# Shaping a minibinder against ScpB

A proline sits on a loop of ScpB, a subunit of the SMC-Scp complex, offering its rigid ring as a ledge for nonpolar side chains. The rest of the site is mostly helical, with greasy patches set among charged residues. ScpB is our target, and the starting design is a 77-residue helical minibinder.

Target sequence: MDKMNVASTIESVLFWKAEPISIGRLAEIIQVNEEEVLKGISELEILLRDRGVTLIRKDNSVALATAPSNAPFIEKLTKDELSKDIGKAGMETLAIVLYYGPISRREIDYIRGVNSAFIVRHLLVRGLVEKVEDKKDQRVFLYKPTFDLLAFLGTKKVEDLPEFDSIRSEFSSFVEQRDKQKDEHDKEQDRPQDNAVNLAP

Starting binder: GSFDWALEIYKKYKDKNNNLLIVYFIGPDIKFNMLKSSGKLSDEDRDKFREIVDVFEKHLKDSESMQEFFKEARKEL

All structures and binding outcomes here are model predictions, and experiments might show something different.

At the start, the binder's W5, I9 and Y24 lean on that proline, the target's P162. Binder helix 2 runs across target M91, A95, L98 and F171, while helix 4 meets target E81, S83 and K88. Each round edits the incumbent, the best binder so far, and its edits carry forward only if the variant does better.

## The start of helix 2

Does N19K strengthen or weaken the complex with the target? It weakens it, according to the prediction. The binder's N19 hydrogen-bonds to target E75 and the backbone of L82. A long, charged lysine may not reproduce that compact arrangement in this design, though the variant has no reliable pose to inspect.

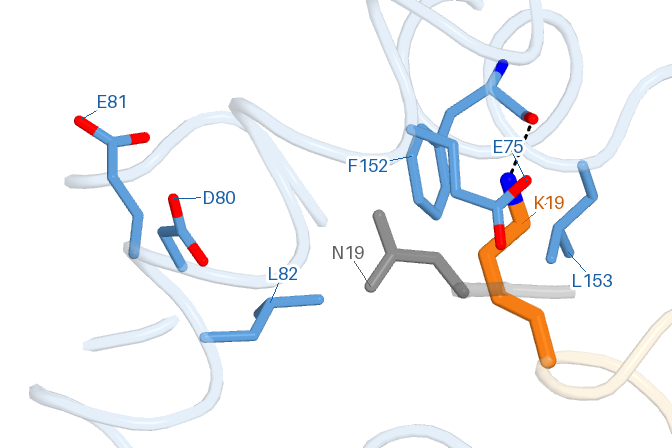
N19K beside target E75, L82, F152 and L153, with the old side chain gray, the new one orange and target residues blue. The close-ups each come from a single predicted structure, whose polar contacts are dashed; the discussion ignores those that don't recur across predictions.

Is the variant with N18D, N19K, I30T and S42T predicted to be the better binder? No, it is predicted to be worse. Binder N18 and N19 both hydrogen-bond to target E75, I30 rests against target E92 and F171, and loop residue S42 has no stable partner. Polar and nonpolar contacts are at risk together, and the variant's placement is too uncertain to separate them.

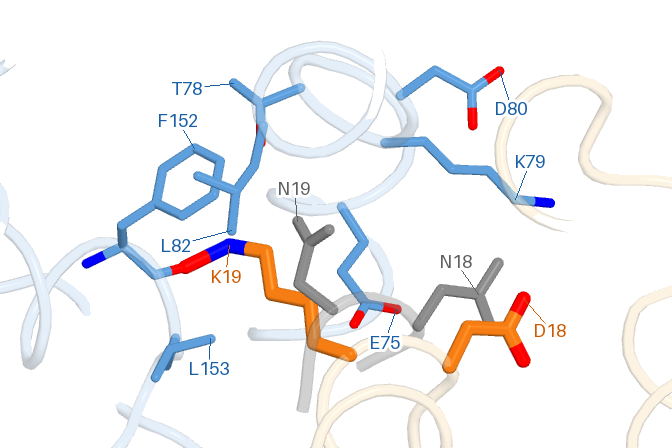
N19K and N18D near target E75, K79 and L82.

Imagine the incumbent with K16R, N19R, S65T and E68K. How would its affinity compare? Its predicted affinity is lower, and it finds no convincing pose. Binder K16 only grazes target P72, and E68 has no lasting contact. Suspicion therefore falls on replacing N19 or helix 4's S65, which hydrogen-bonds to target E81 and S83, but neither edit is isolated.

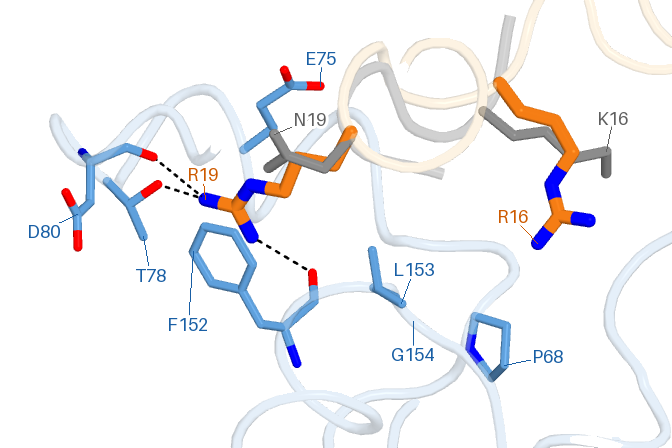
N19R and K16R with target P68, E75, F152 and L153.

How does a variant with W5Y, N17F, I22G and M66N fare against the target? It fares worse in the model. In the incumbent, W5 covers target P162, E163 and I167, N17 touches A71, I22 meets M91, and M66 brushes S83. Glycine removes a nonpolar side chain and tends to destabilize helices, a plausible cost, although no trustworthy pose confirms it.

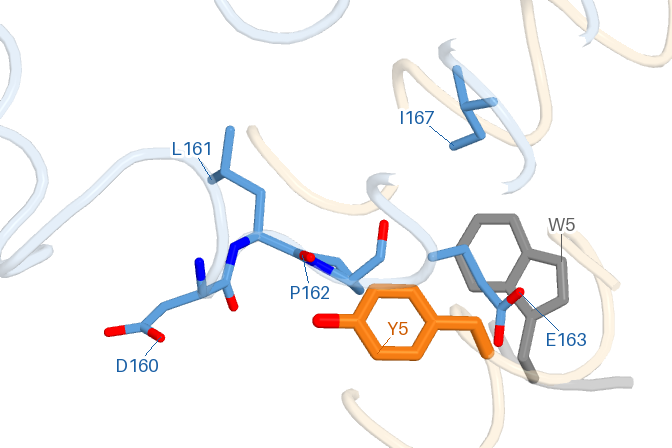
W5Y laid onto the earlier design's pose, beside target P162, E163 and I167.

## Helix 2 and its flanks

Does Y24F with D47K retain, exceed or fall short of the incumbent's binding? It is predicted to fall short. The binder's Y24 lies against target P162, and phenylalanine keeps its ring while dropping the hydroxyl. D47K reverses a charge on helix 3, at a position with no regular target contact. With the variant's pose unresolved, the contacts do not explain the loss.

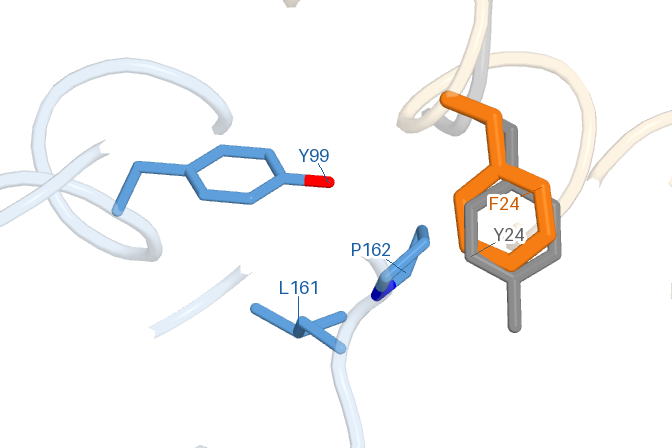
Y24F near target Y99, L161 and P162.

Do N17L, N19V, L20F and S37F strengthen or weaken the complex? They weaken the modelled complex and leave its geometry uncertain. Valine cannot make the side-chain hydrogen bonds of binder N19. The other edits add greasy bulk at N17 beside target A71, at L20 on the fringe of target L153, and at the unengaged S37. Any of them could contribute.

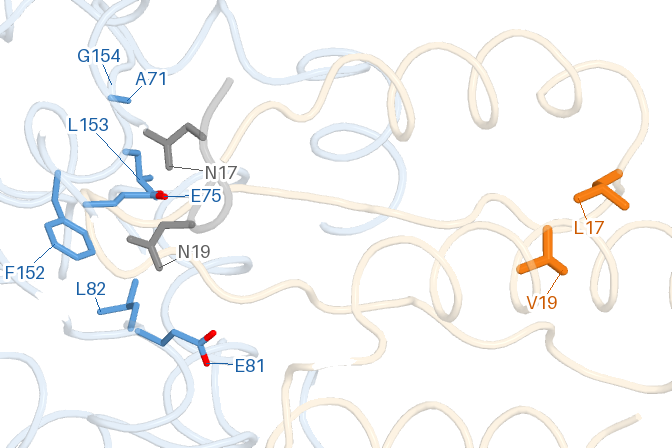
N19V and N17L laid onto the earlier design's pose, near target A71, E75 and L82.

Is the S65D variant predicted to be the better binder? No, it is predicted to be comparable, so the incumbent stays. Aspartate on binder helix 4 still touches target S83 but gives up serine's hydrogen bonds to E81 and S83, along with the K84 contact. This suggests that those bonds contribute little overall.

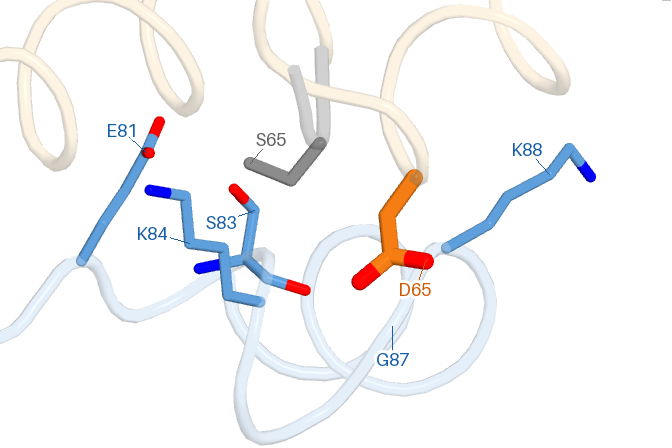
S65D beside target E81, S83, K84 and K88.

Suppose the binder differs only by I22W and E68D. How would its affinity compare? It would be lower, by the model's estimate. The binder's I22 fits against target M91, while E68 has no steady partner. Tryptophan may be too bulky here, just as glycine may be too small, but both come with other edits and neither variant is placed reliably.

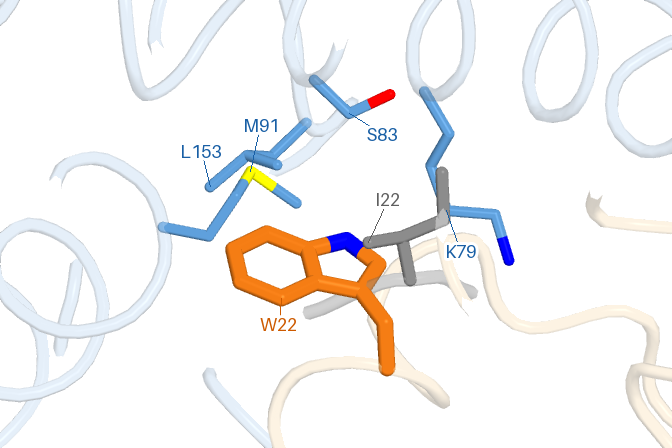
I22W among target K79, S83, M91 and L153.

How does the N17F and S37N variant fare? Its predicted binding is worse, and the starting design remains the incumbent. N17F puts a large ring in the binder loop that touches target A71, while S37N alters a helix 2 position that holds nothing on the target. Crowding at the loop is possible, though there is no dependable pose to check.

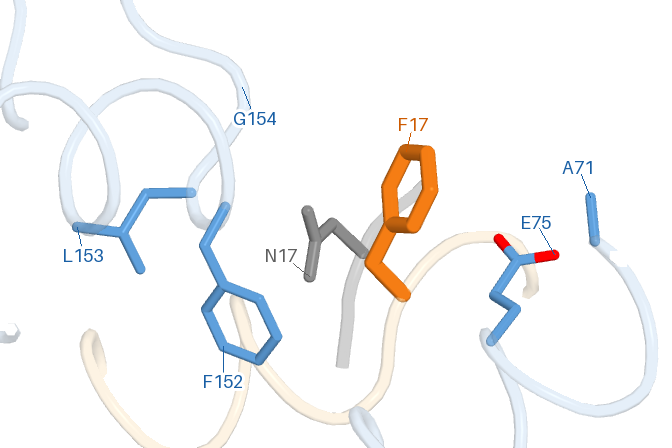
N17F near target A71, E75 and L153.

## Around the target's P162 and E75

Does Y24F with G27Y retain, exceed or fall short of the incumbent's binding? It exceeds it in the prediction, and both edits carry forward. Binder F24 keeps target P162 and adds I167. Where G27 offers no side chain, Y27 lies against target I167 and F171 and hydrogen-bonds to E170, although binder M34 loses F171.

Tyrosine suits this patch, with a ring for the nonpolar surface and a hydroxyl for the acid beside it. Since Y24F also appears in a losing round, G27Y is the likelier contributor, but it is not tested alone.

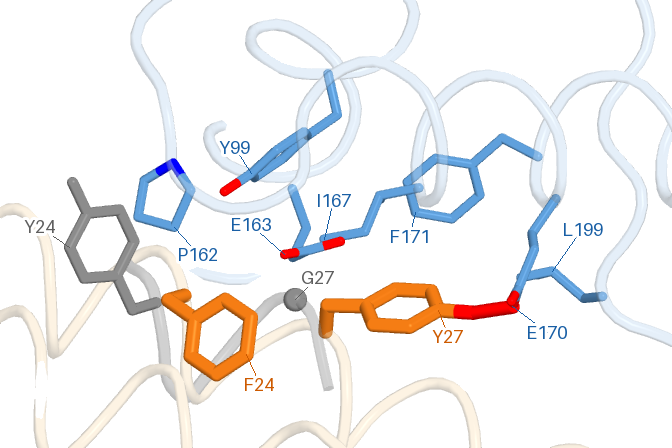
Y24F and G27Y with target P162, I167, E170 and F171.

Do D15E and K40R strengthen or weaken the complex? They are predicted to weaken it. Both edits preserve charge in binder loops. Position 15 skims target P72 before and after, position 40 stays unengaged, and binder I30 even gains a contact with target E92. These contacts leave the decline unexplained.

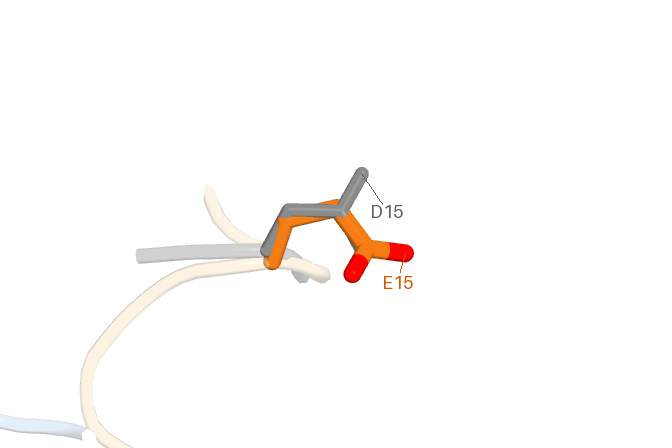
D15E, with no target residue close enough to be drawn.

Is the N18S and L35V variant predicted to be the better binder? No, it comes out worse. Binder S18 keeps the backbone hydrogen bond to target E75 and adds one through its side chain, while position 35 stays out of contact. Elsewhere, binder I30 and E72 gain packing, but I9 loses target P162, and N17 and N19 lose hydrogen bonds to target L153 and E75, respectively. Those losses may outweigh the gains.

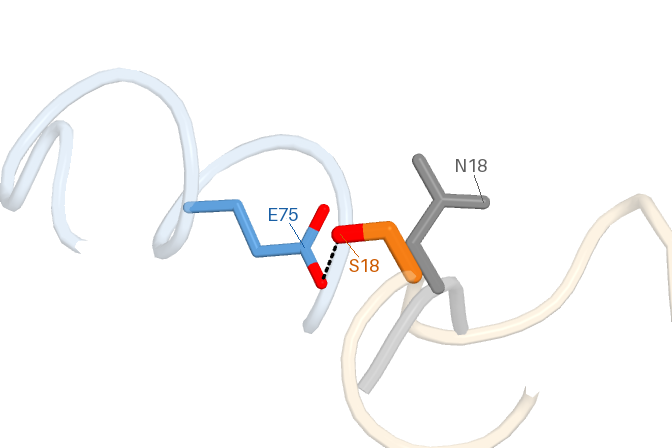
N18S beside target E75.

Imagine changing only W5R. How would the affinity compare? The computed affinity is higher, and R5 joins the incumbent. On binder helix 1, tryptophan rests against target E163 and I167. Arginine gives up I167 but stays against E163 and forms a salt bridge with it. This edit stands alone, so the gain is its own, probably because a positive charge suits this acidic edge better than a large ring does.

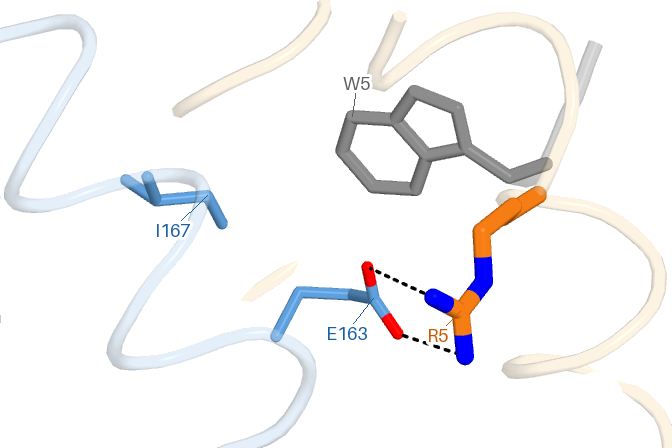
W5R beside target E163 and I167.

## Along helix 2 and across to helix 4

How does the V23I and S37R variant fare against the target? It fares better in the model and becomes the incumbent. Binder I23 touches the same target residues as valine: A95, L98 and L153. R37 reaches where serine does not, hydrogen-bonding to the target backbone at Y110, I111 and R112, and binder I30 picks up target E92. Arginine's length and hydrogen-bond donors offer a likely explanation, though isoleucine may also fill its space better.

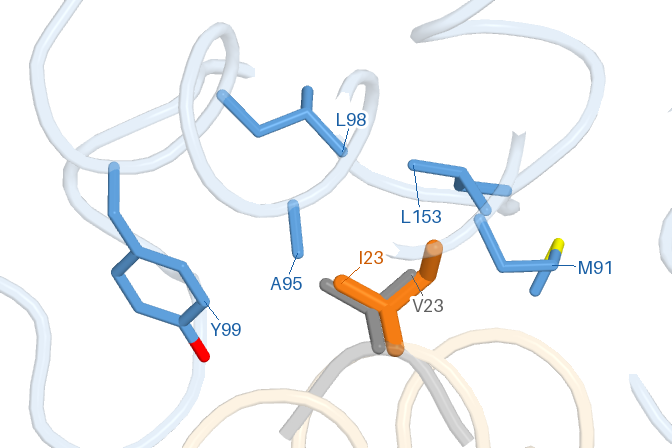
V23I among target M91, A95, L98 and L153.

Does the variant with D15M, K31L, S63E and F69M retain, exceed or fall short of the incumbent's binding? It falls far short in the prediction. K31L removes a salt bridge to target E170, and S63E trades a hydrogen bond to target E81 for a negative charge close to that acid. Binder M15 gains target P162 as I9 loses it, M69 keeps target K88, and nearby packing shifts from target L153 toward M91. The charge changes look the most costly, although neither is isolated.

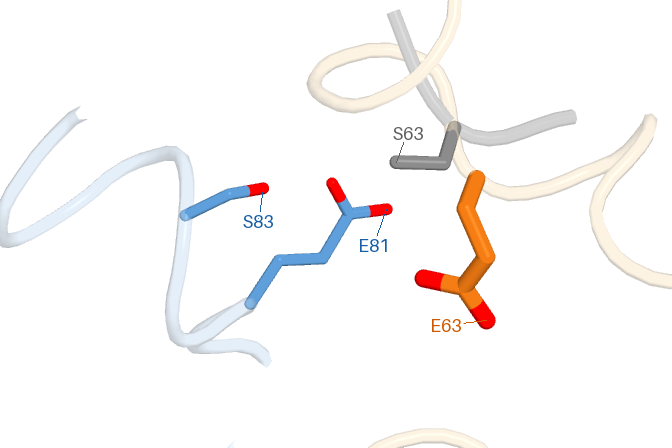
S63E beside target E81 and S83.

Do I9V, N19K, D29F and S65L strengthen or weaken the complex? They strengthen the predicted complex, and all are kept. Binder V9 preserves the contacts with target P162 and E163. F29 replaces a salt bridge to target K88 with packing and removes a negative charge near target E92. L65 exchanges serine's hydrogen bonds for a nonpolar fit against target S83, G87, K88 and M91.

Binder K19 stays against target F152 and L153, swapping a hydrogen bond to E75 for one to F152's backbone. N19K loses by itself in the first round, where asparagine has partly different partners. Either the changed setting suits lysine or the other edits cover its cost.

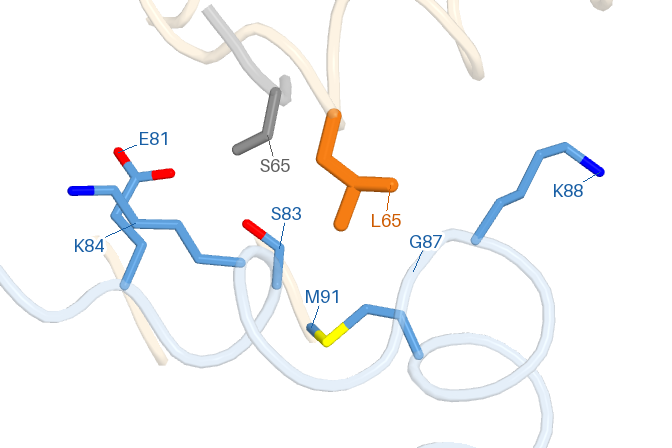
S65L among target S83, G87, K88 and M91.

Is the K36V variant predicted to be the better binder? No, it is predicted to be about equal, and K36 stays. Neither side chain engages the target steadily from this helix 2 position. Binder S2 loses a backbone hydrogen bond to target E170, and M34 loses target Y110, apparently at little cost.

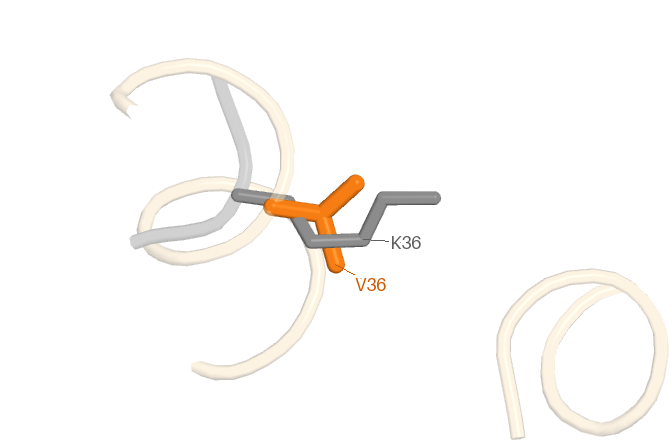
K36V, with no target residue near enough to be shown.

## What ScpB wants from a binder

The best design carries W5R, I9V, N19K, V23I, Y24F, G27Y, D29F, S37R and S65L. It is predicted to bind far better than the start, with a confidently modelled interface.

Final binder: GSFDRALEVYKKYKDKNNKLLIIFFIYPFIKFNMLKRSGKLSDEDRDKFREIVDVFEKHLKDSELMQEFFKEARKEL

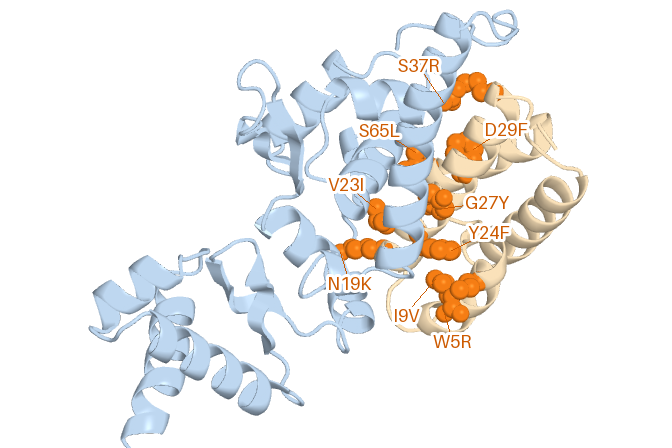
The whole final complex, with the target pale blue, the binder pale orange and side chains that differ from the start as orange spheres.

The predictions favor a nonpolar face on binder helix 2. Aliphatic I23, I26 and I30 cover the target helix from M91 to L98, while aromatic F24 and Y27 span target P162, I167, F171 and F174. Binder F29, with L65 and F69 on helix 4, extends the packing around target K88.

Around that core, they favor long, positive side chains with specific partners: binder R5 for target E163, K31 for target E170, and R37 for the target backbone at Y110 and I111. Of these, only R5 is supported by an edit made alone.

The predictions argue against placing an acid beside target E81 while removing the salt bridge to E170. Variants with greasy replacements for binder N17, or drastic size changes at I22, also lose, though always alongside other edits. Binder position 19 needs particular care, since lysine there hurts the starting design yet belongs to the best one.